# Mutating a helical minibinder against a rice SKP1-like protein

A phenylalanine on one helix of the target, an SKP1-like protein from Oryza, offered the binder an aromatic ring to pack against. Leucines and tyrosines extended this largely hydrophobic site. All structures and binding effects here were computed, and none was measured.

Target sequence: MRKHHNTRIRFFHVMITLKSSDGEPVEVTEASARISKVIGDKIDAGRGGEAIPLPHVDKKTLKKVIEYCDEHANENSDTDEQKEELKNWDKAFIDELDEDDGSFLFLVLLASSYLKIDGLLDLTYQRVADNSKAKTTEEIRKTFSTIEIELSDKEEEEQQQEEEIRPENV

Starting 73-residue minibinder: QLLSLLSSGGLSEEEIEEIIRVLREEMDRTIERFFELEERRESGEESEEEIEREYIRLRNYLMELVIETVRLQ

A model of the two together, with the target as the first chain:
Amino acid sequence: MRKHHNTRIRFFHVMITLKSSDGEPVEVTEASARISKVIGDKIDAGRGGEAIPLPHVDKKTLKKVIEYCDEHANENSDTDEQKEELKNWDKAFIDELDEDDGSFLFLVLLASSYLKIDGLLDLTYQRVADNSKAKTTEEIRKTFSTIEIELSDKEEEEQQQEEEIRPENV
Amino acid sequence: QLLSLLSSGGLSEEEIEEIIRVLREEMDRTIERFFELEERRESGEESEEEIEREYIRLRNYLMELVIETVRLQ
């Protein structure tokens, strides 16, 4: 008498339980969960059998992140047609996130960084940039100047111990 | 000195790559400060008004960093 059907059931869907910051459980397949490098690392460390706490992601945000992960785990883009279809899906997805004052889009951006989901992080970064007005070259230089001043203060302190760094062309 | 380079009207690919690297490091640091701020909120030691002001300041700063970084790429 045979009892071999158990093997097929074990390979069909491996489910991971995530616990949002507000304490709510959310179920996800292992394939989808592994779109997140952070969650994938926790699964590899043997945490997949227990609920994985995600203290910085509320349930609403986590569910949207999982929607992205589900779509990107589904035998993705081997052909040019499949790549275009996924790109169209991504656009519709990000449009949904961008329906308010940008607050939810921003929360998903933070969650993507926390969870190390590079594709979603890039998608949110690009949408944030697209939503801004085009900046003039001068506006870009002003923003960059603030950052360089911080770095230059550190570099000047080190270089002033060695020599003057004022460029001759100025 | 970077202001001088930006005013000259052109950046080499190597200079742009260095700027992007610096911006990405600052984005990572700013995101880390968001998580630190959330921990401070949960501790309850600061008023919600102080937490909210810092949240808005960090958000605006991060948004500017993201915009500049994406435009350079």
């Amino acid at each position: 008498m045979r009892k071999h059907h158990n093997t097929r059931i074990r390979f069909f869907h491996v489910m991971i339980t995530l616990k949002s910051s507000d304490g709510e459980p959310v179920e996800v397949t292992e394939a989808s969960a592994r779109i997140s490098k952070v969650i994938g690392d926790k699964i590899d460390a043997g945490r997949g059998g227990e609920a994985i706490p995600l203290p910085h992601v509320d349930k609403k945000t986590l569910k949207k992140v999982i929607e992205y992960c589900d779509e990107h785990a589904n035998e993705n883009s081997d052909t040019d047609e499949q790549k275009e279809e996924l790109k169209n899906w991504d656009k519709a997805f990000i449009d949904e996130l961008d329906e308010d004052d940008g607050s939810f889009l921003f929360l998903v951006l933070l969650a993507s960084s926390y969870l190390k989901i590079d594709g979603l992080l890039d998608l949110t970064y690009q949408r944030v940039a697209d939503n801004s007005k085009a900046k003039t070259t001068e506006e870009i230089r002003k923003t960059f100047s603030t950052i360089e001043i911080e770095l230059s203060d550190k570099e000047e302190e080190e270089q002033q111990q060695e020599e003057e760094i004022r460029p001759e062309n100025v | 000195q970077l202001l001088s380079l930006l005013s000259s009207g052109g950046l080499s690919e190597e200079e742009i790559e260095e700027i992007i690297r610096v911006l990405r490091e600052e984005m990572d640091r700013t995101i880390e400060r968001f998580f630190e701020l959330e921990e401070r909120r949960e501790s309850g030691e600061e008023s919600e008004e102080e937490i909210e002001r810092e949240y808005i300041r960090l958000r605006n700063y991060l948004m500017e960093l993201v915009i500049e970084t994406v435009r350079l790429q």

## Mutant 1: E38A and V66I

Binder Glu38, in helix 2, had no steady contact, while Val66, in helix 3, packed on target Tyr125 and Val128. Predicted affinity was higher, and both mutations were kept. The pose shifted, with Ala38 making no lasting contact and Ile66 retaining both partners. Its extra carbon may have filled that hydrophobic space better, though neither mutation was tested alone.

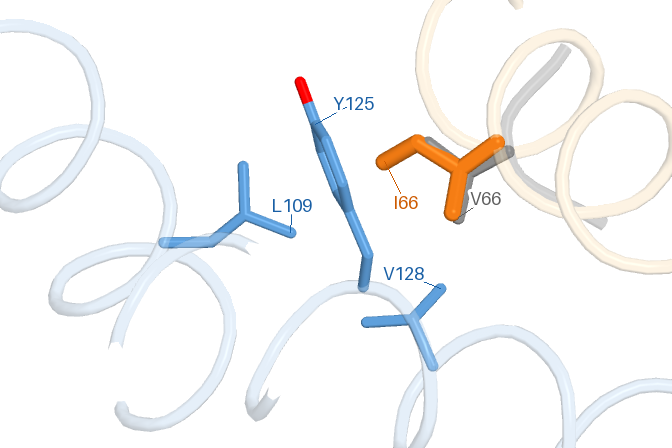
V66I, with the old side chain in gray, the new one in orange, and target Leu109, Tyr125 and Val128 in blue. Dashes in these pictures mark polar contacts in a single prediction; the text goes by what most predictions agree on, which may be fewer bonds.

## Mutant 2: L3F and F35L

Binder Leu3, in helix 1, rested on target Arg141, and Phe35, in helix 2, on His56 and Tyr114. The pair was predicted to impair binding. Phe3 added target Phe144 and Glu148, and Leu35 kept its partners, but binder Ile31 lost target Leu110. Weaker helix 2 packing may have outweighed the gains.

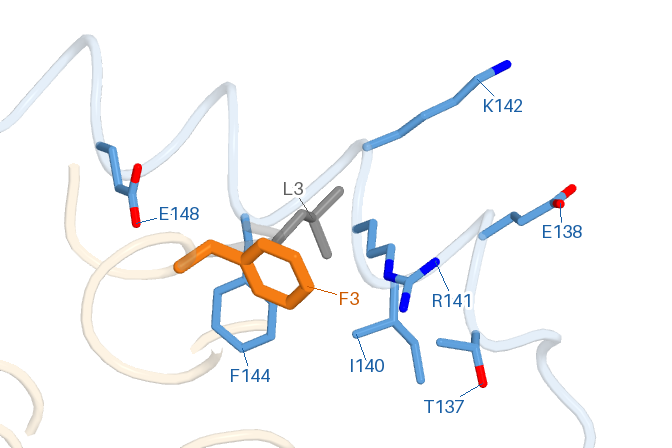
L3F beside target Arg141, Phe144 and Glu148.

## Mutant 3: L65I and I66W

In helix 3, binder Leu65 touched target Phe144, and Ile66 touched Tyr125 and Val128. This mutant was predicted to bind far worse. No reliable pose emerged, possibly because tryptophan was too bulky for the space isoleucine had occupied.

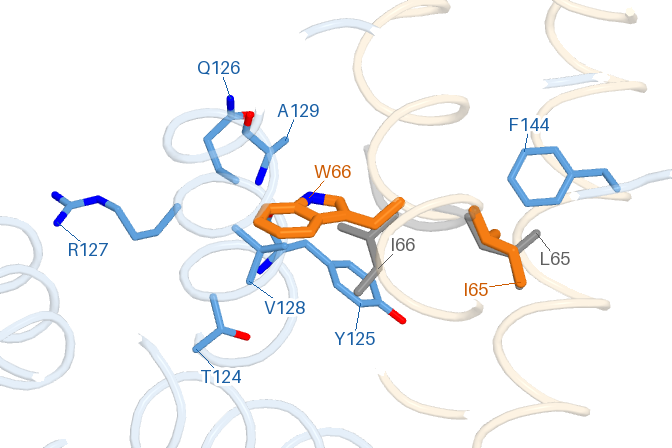
I66W and L65I laid onto the earlier pose, near target Tyr125, Val128 and Phe144.

## Mutant 4: F35Y and E68R

Binder Phe35 lay against target His56 and Tyr114, and Glu68, in helix 3, against Ile140 and Phe144. Predicted affinity was lower. Tyr35 gained a hydrogen bond to the backbone of target Leu110, but Arg68 held no steady contact and binder Glu64 lost its packing on target Thr143. The new bond may not have repaid those losses.

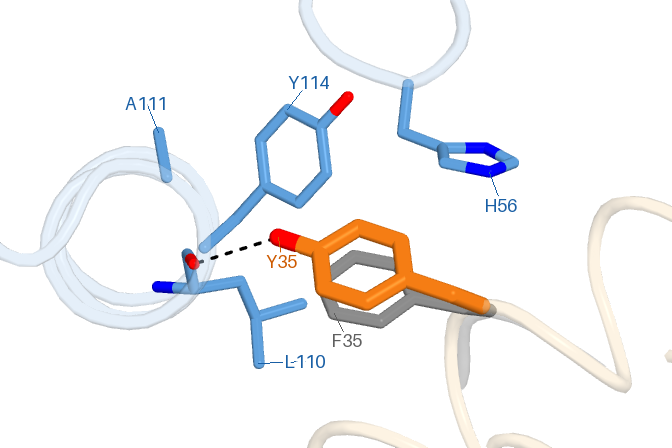
F35Y among target His56, Leu110 and Tyr114.

## Mutant 5: F34L and I67V

Binder Phe34, in helix 2, packed on target Phe106 and Leu110, and Ile67, in helix 3, on Ser132. The mutations were predicted to improve binding and were carried forward. Leu34 kept only Phe106, while Val67 just grazed target Ala129 and Ser132. The smaller side chains may have let the binder resettle, since its Tyr55 now reached Phe106.

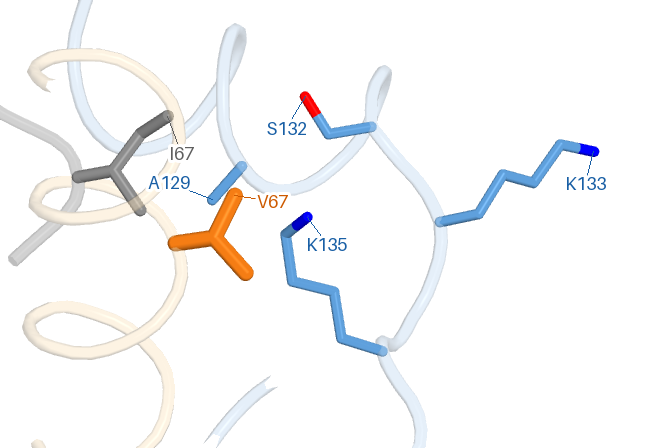
I67V near target Ala129 and Ser132.

## Mutant 6: L34I, R59T and Y61R

Binder Leu34 and helix 3's Arg59 both leaned on target Phe106, while Tyr61 brushed Ile147 and Glu150. The trio was predicted to destabilize the complex severely. Ile34 only skimmed target Leu110, Thr59 scarcely reached Phe106, and Arg61 found no partner. Binder Tyr55 and Met63 also left Phe106, so uncovering that ring was the likely cost.

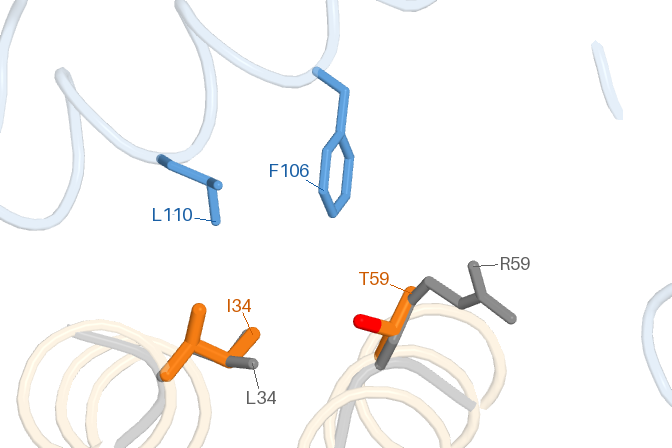
R59T and L34I near target Phe106 and Leu110, with the old binder laid onto the new pose.

## Mutant 7: L3F, S4E and I66K

Binder Leu3 touched target Phe144, Ser145 and Glu148, its neighbor Ser4 had no steady partner, and Ile66 sat on Tyr125 and Val128. Predicted affinity was much lower than for the best design so far. The pose was uncertain, but burying a charged lysine in that hydrophobic spot would plausibly be costly.

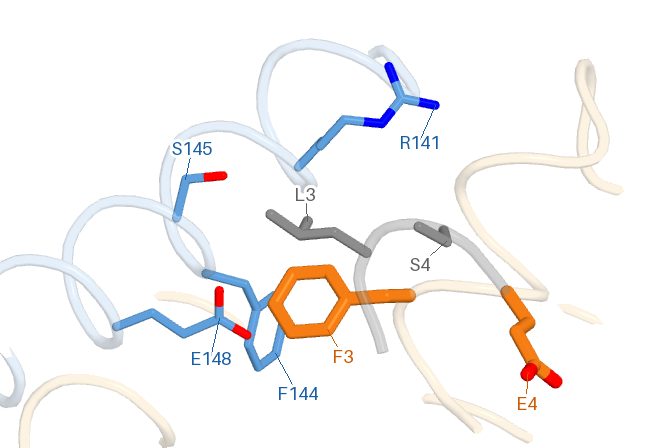
L3F and S4E near target Arg141, Phe144, Ser145 and Glu148.

## Mutant 8: L5S, L23N and E64K

Binder Leu5, in helix 1, had no steady contact, and Leu23, in helix 2, packed on target Phe144 and Ile147. Glu64, in helix 3, formed a salt bridge with target Lys135 and a hydrogen bond to Thr143. These mutations were predicted to boost binding, giving a new best design so far. None of the new side chains held a contact, so the gain was hard to explain. The shifted pose did bring binder Arg24 onto target Tyr125, which may have helped.

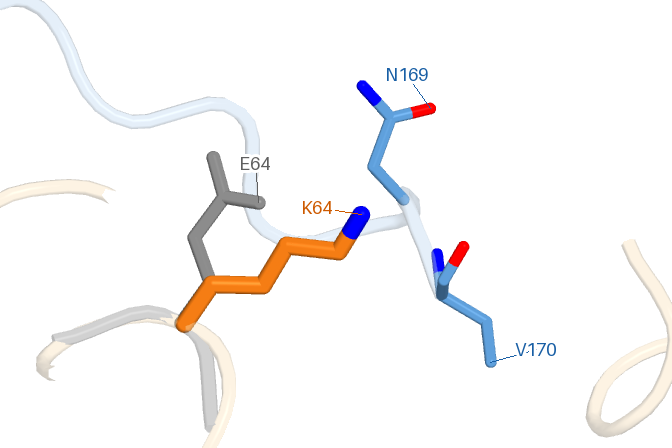
E64K near target Asn169 and Val170, with the old binder laid onto the new pose.

## Mutant 9: E48D and R59Q

In helix 3, binder Glu48 had no steady partner and Arg59 packed on target Phe106. The mutant was predicted to bind much worse. Asp48 stayed free and Gln59 still touched the ring, but binder Tyr55 lost it. Like threonine earlier, glutamine may have lacked the length or charge that suits arginine to an aromatic face.

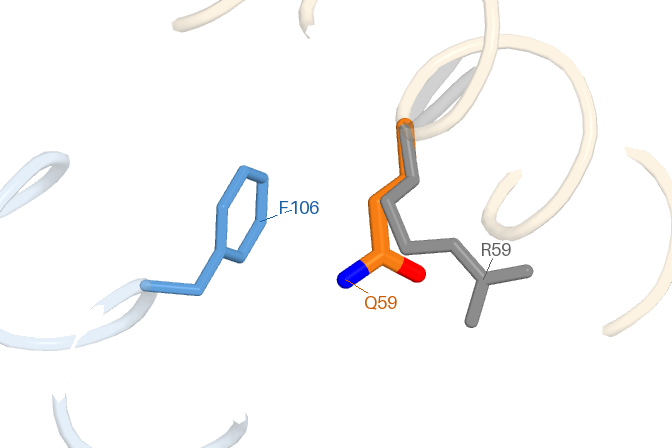
R59Q beside target Phe106, with the old binder laid onto the new pose.

## Mutant 10: L3V, A38S and L62F

Binder Leu3 and Ala38 made no lasting contact, whereas Leu62, in helix 3, packed on target Phe106. The set was predicted to diminish binding greatly. Val3 remained free, Ser38 grazed target Pro55 and His56, and Phe62 reached both Phe106 and Leu109. The binder adopted a different pose, perhaps to accommodate the larger ring.

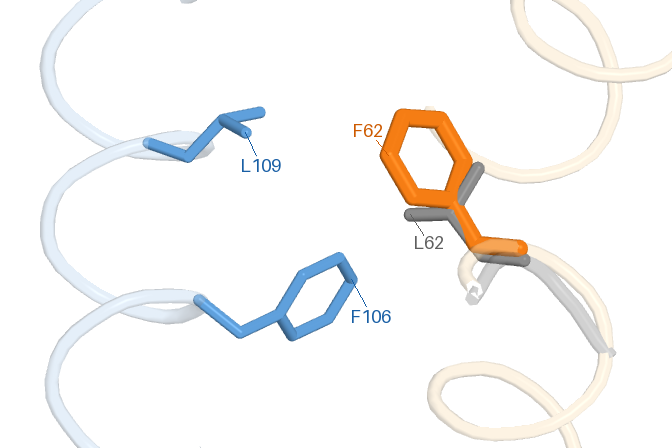
L62F against target Phe106 and Leu109, with the old binder laid onto the new pose.

## Mutant 11: L34R and M63S

Binder Leu34 touched target Phe106, and Met63, in helix 3, spanned Phe106 and Val128. Predicted affinity was far lower. No dependable pose was found. Replacing two hydrophobic side chains with a charged one and a small polar one probably disrupted packing around Phe106.

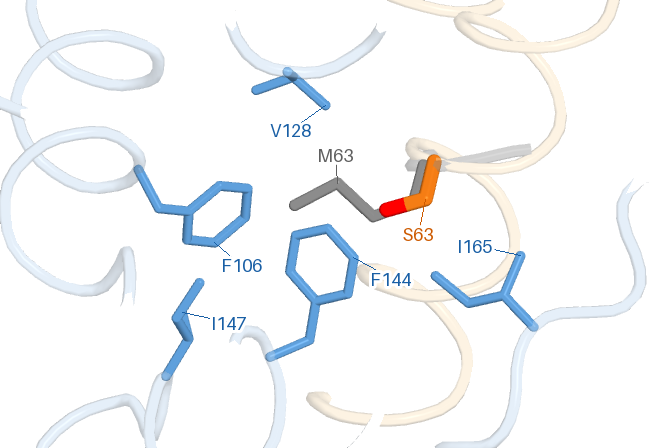
M63S laid onto the earlier pose, near target Phe106 and Val128.

## Mutant 12: L3I and I31R

Binder Leu3 had no steady contact, and Ile31, in helix 2, packed on target Leu110 and Ser113. The pair was predicted to impair binding badly. Ile3 stayed free, while Arg31 hydrogen-bonded to Ser113 but abandoned Leu110. Binder Arg24 lost target Asp122 and Tyr125, and binder Glu39 lost its hydrogen bond to target His56, suggesting that the long, charged side chain had displaced helix 2.

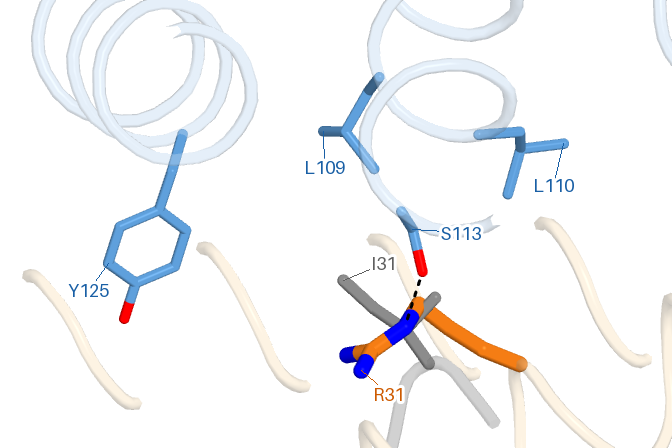
I31R among target Leu109, Leu110, Ser113 and Tyr125.

## Mutant 13: E39Y and E68M

Binder Glu39, in helix 2, hydrogen-bonded to target His56, while Glu68 now had no steady partner. Predicted binding was essentially unchanged, and the mutations were not kept. Tyr39 lost His56, but Met68 packed on target Phe144 and binder Arg71 on target Ile140. The loss and gains may have cancelled.

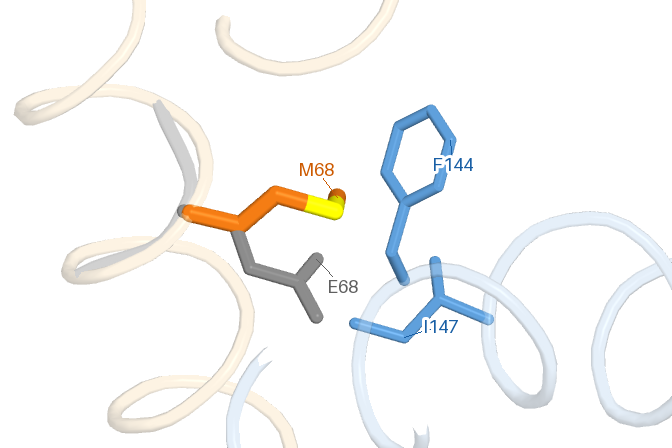
E68M near target Phe144 and Ile147, with the old binder laid onto the new pose.

## Mutant 14: L62F and R71Q

Binder Leu62 rested on target Phe106, and Arg71, late in helix 3, on Lys133. Together the mutations were predicted to destabilize the complex greatly. Phe62 again added target Leu109, and Gln71 held no contact. The binder's links from Arg24 to target Asp122 and from Glu39 to target His56 broke. Both L62F mutants fared poorly, hinting at crowding, although that mutation was never isolated.

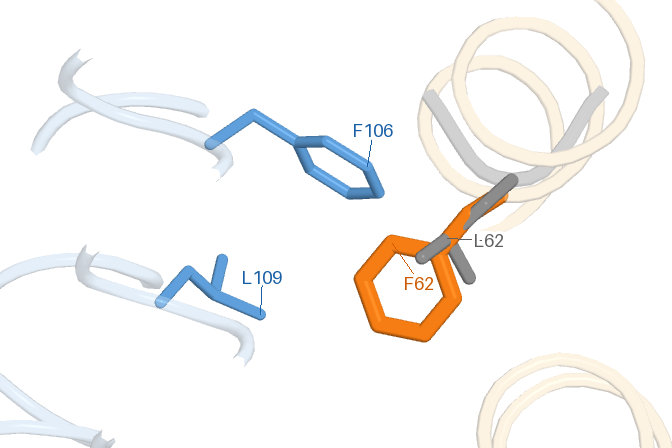
L62F beside target Phe106 and Leu109, with the old binder laid onto the new pose.

## Mutant 15: L37I, A38V and K64F

Binder Leu37 and Ala38, in helix 2, and Lys64, in helix 3, all lacked steady contacts. This mutant was predicted to bind far worse. Only Phe64 gained a partner, target Phe144, while binder Tyr55 left target Phe106 and binder Val70 left target Gln126. The new contact may have tilted the binder, or the β-branched Ile37 and Val38 may have strained helix 2.

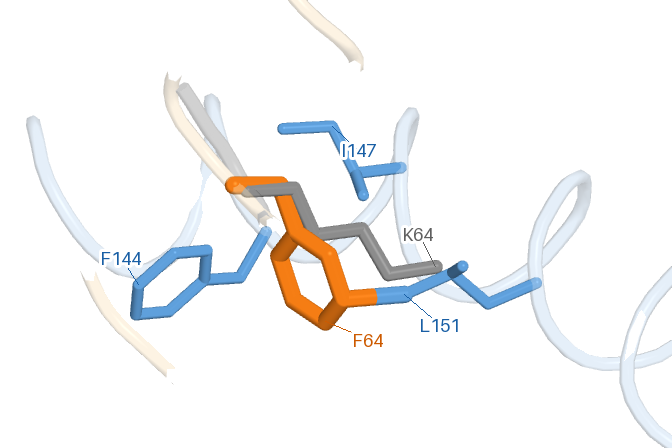
K64F near target Phe144, Ile147 and Leu151, with the old binder laid onto the new pose.

## What the target wants from a binder

Mutant 8 was the best overall, with a confidently modelled interface and far higher predicted affinity than the start. It carried L5S, L23N, F34L, E38A, E64K, V66I and I67V.

Final sequence: QLLSSLSSGGLSEEEIEEIIRVNREEMDRTIERLFELAERRESGEESEEEIEREYIRLRNYLMKLIVETVRLQ

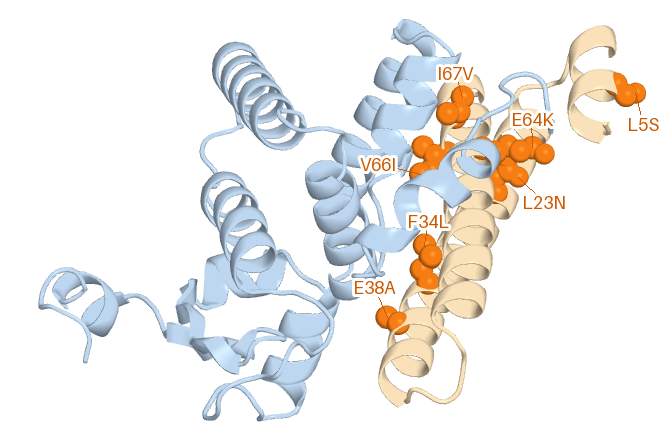
The final complex, with the target pale blue, the binder pale orange, and side chains that differ from the start as orange spheres.

The predictions favored surrounding target Phe106 with the binder's Leu34, Tyr55, Arg59, Leu62 and Met63. They also favored medium-sized hydrophobic side chains nearby: binder Ile31 on target Leu110 and Ser113, and binder Met27, Ile66 and Val70 around target Tyr125. At the edges, binder Phe35 met target His56 and Tyr114, binder Arg24 formed a salt bridge with target Asp122, and binder Glu39 hydrogen-bonded to His56.

Mutations always came in groups, so individual effects remain inferences. With that caveat, the predictions argued against charge at binder positions 31, 34 and 66, aromatic bulk at 62 and 66, and shorter polar residues at 59 and 63. Added packing on target Phe144 brought no predicted gain, so keeping Phe106 and Tyr125 covered appeared to matter more.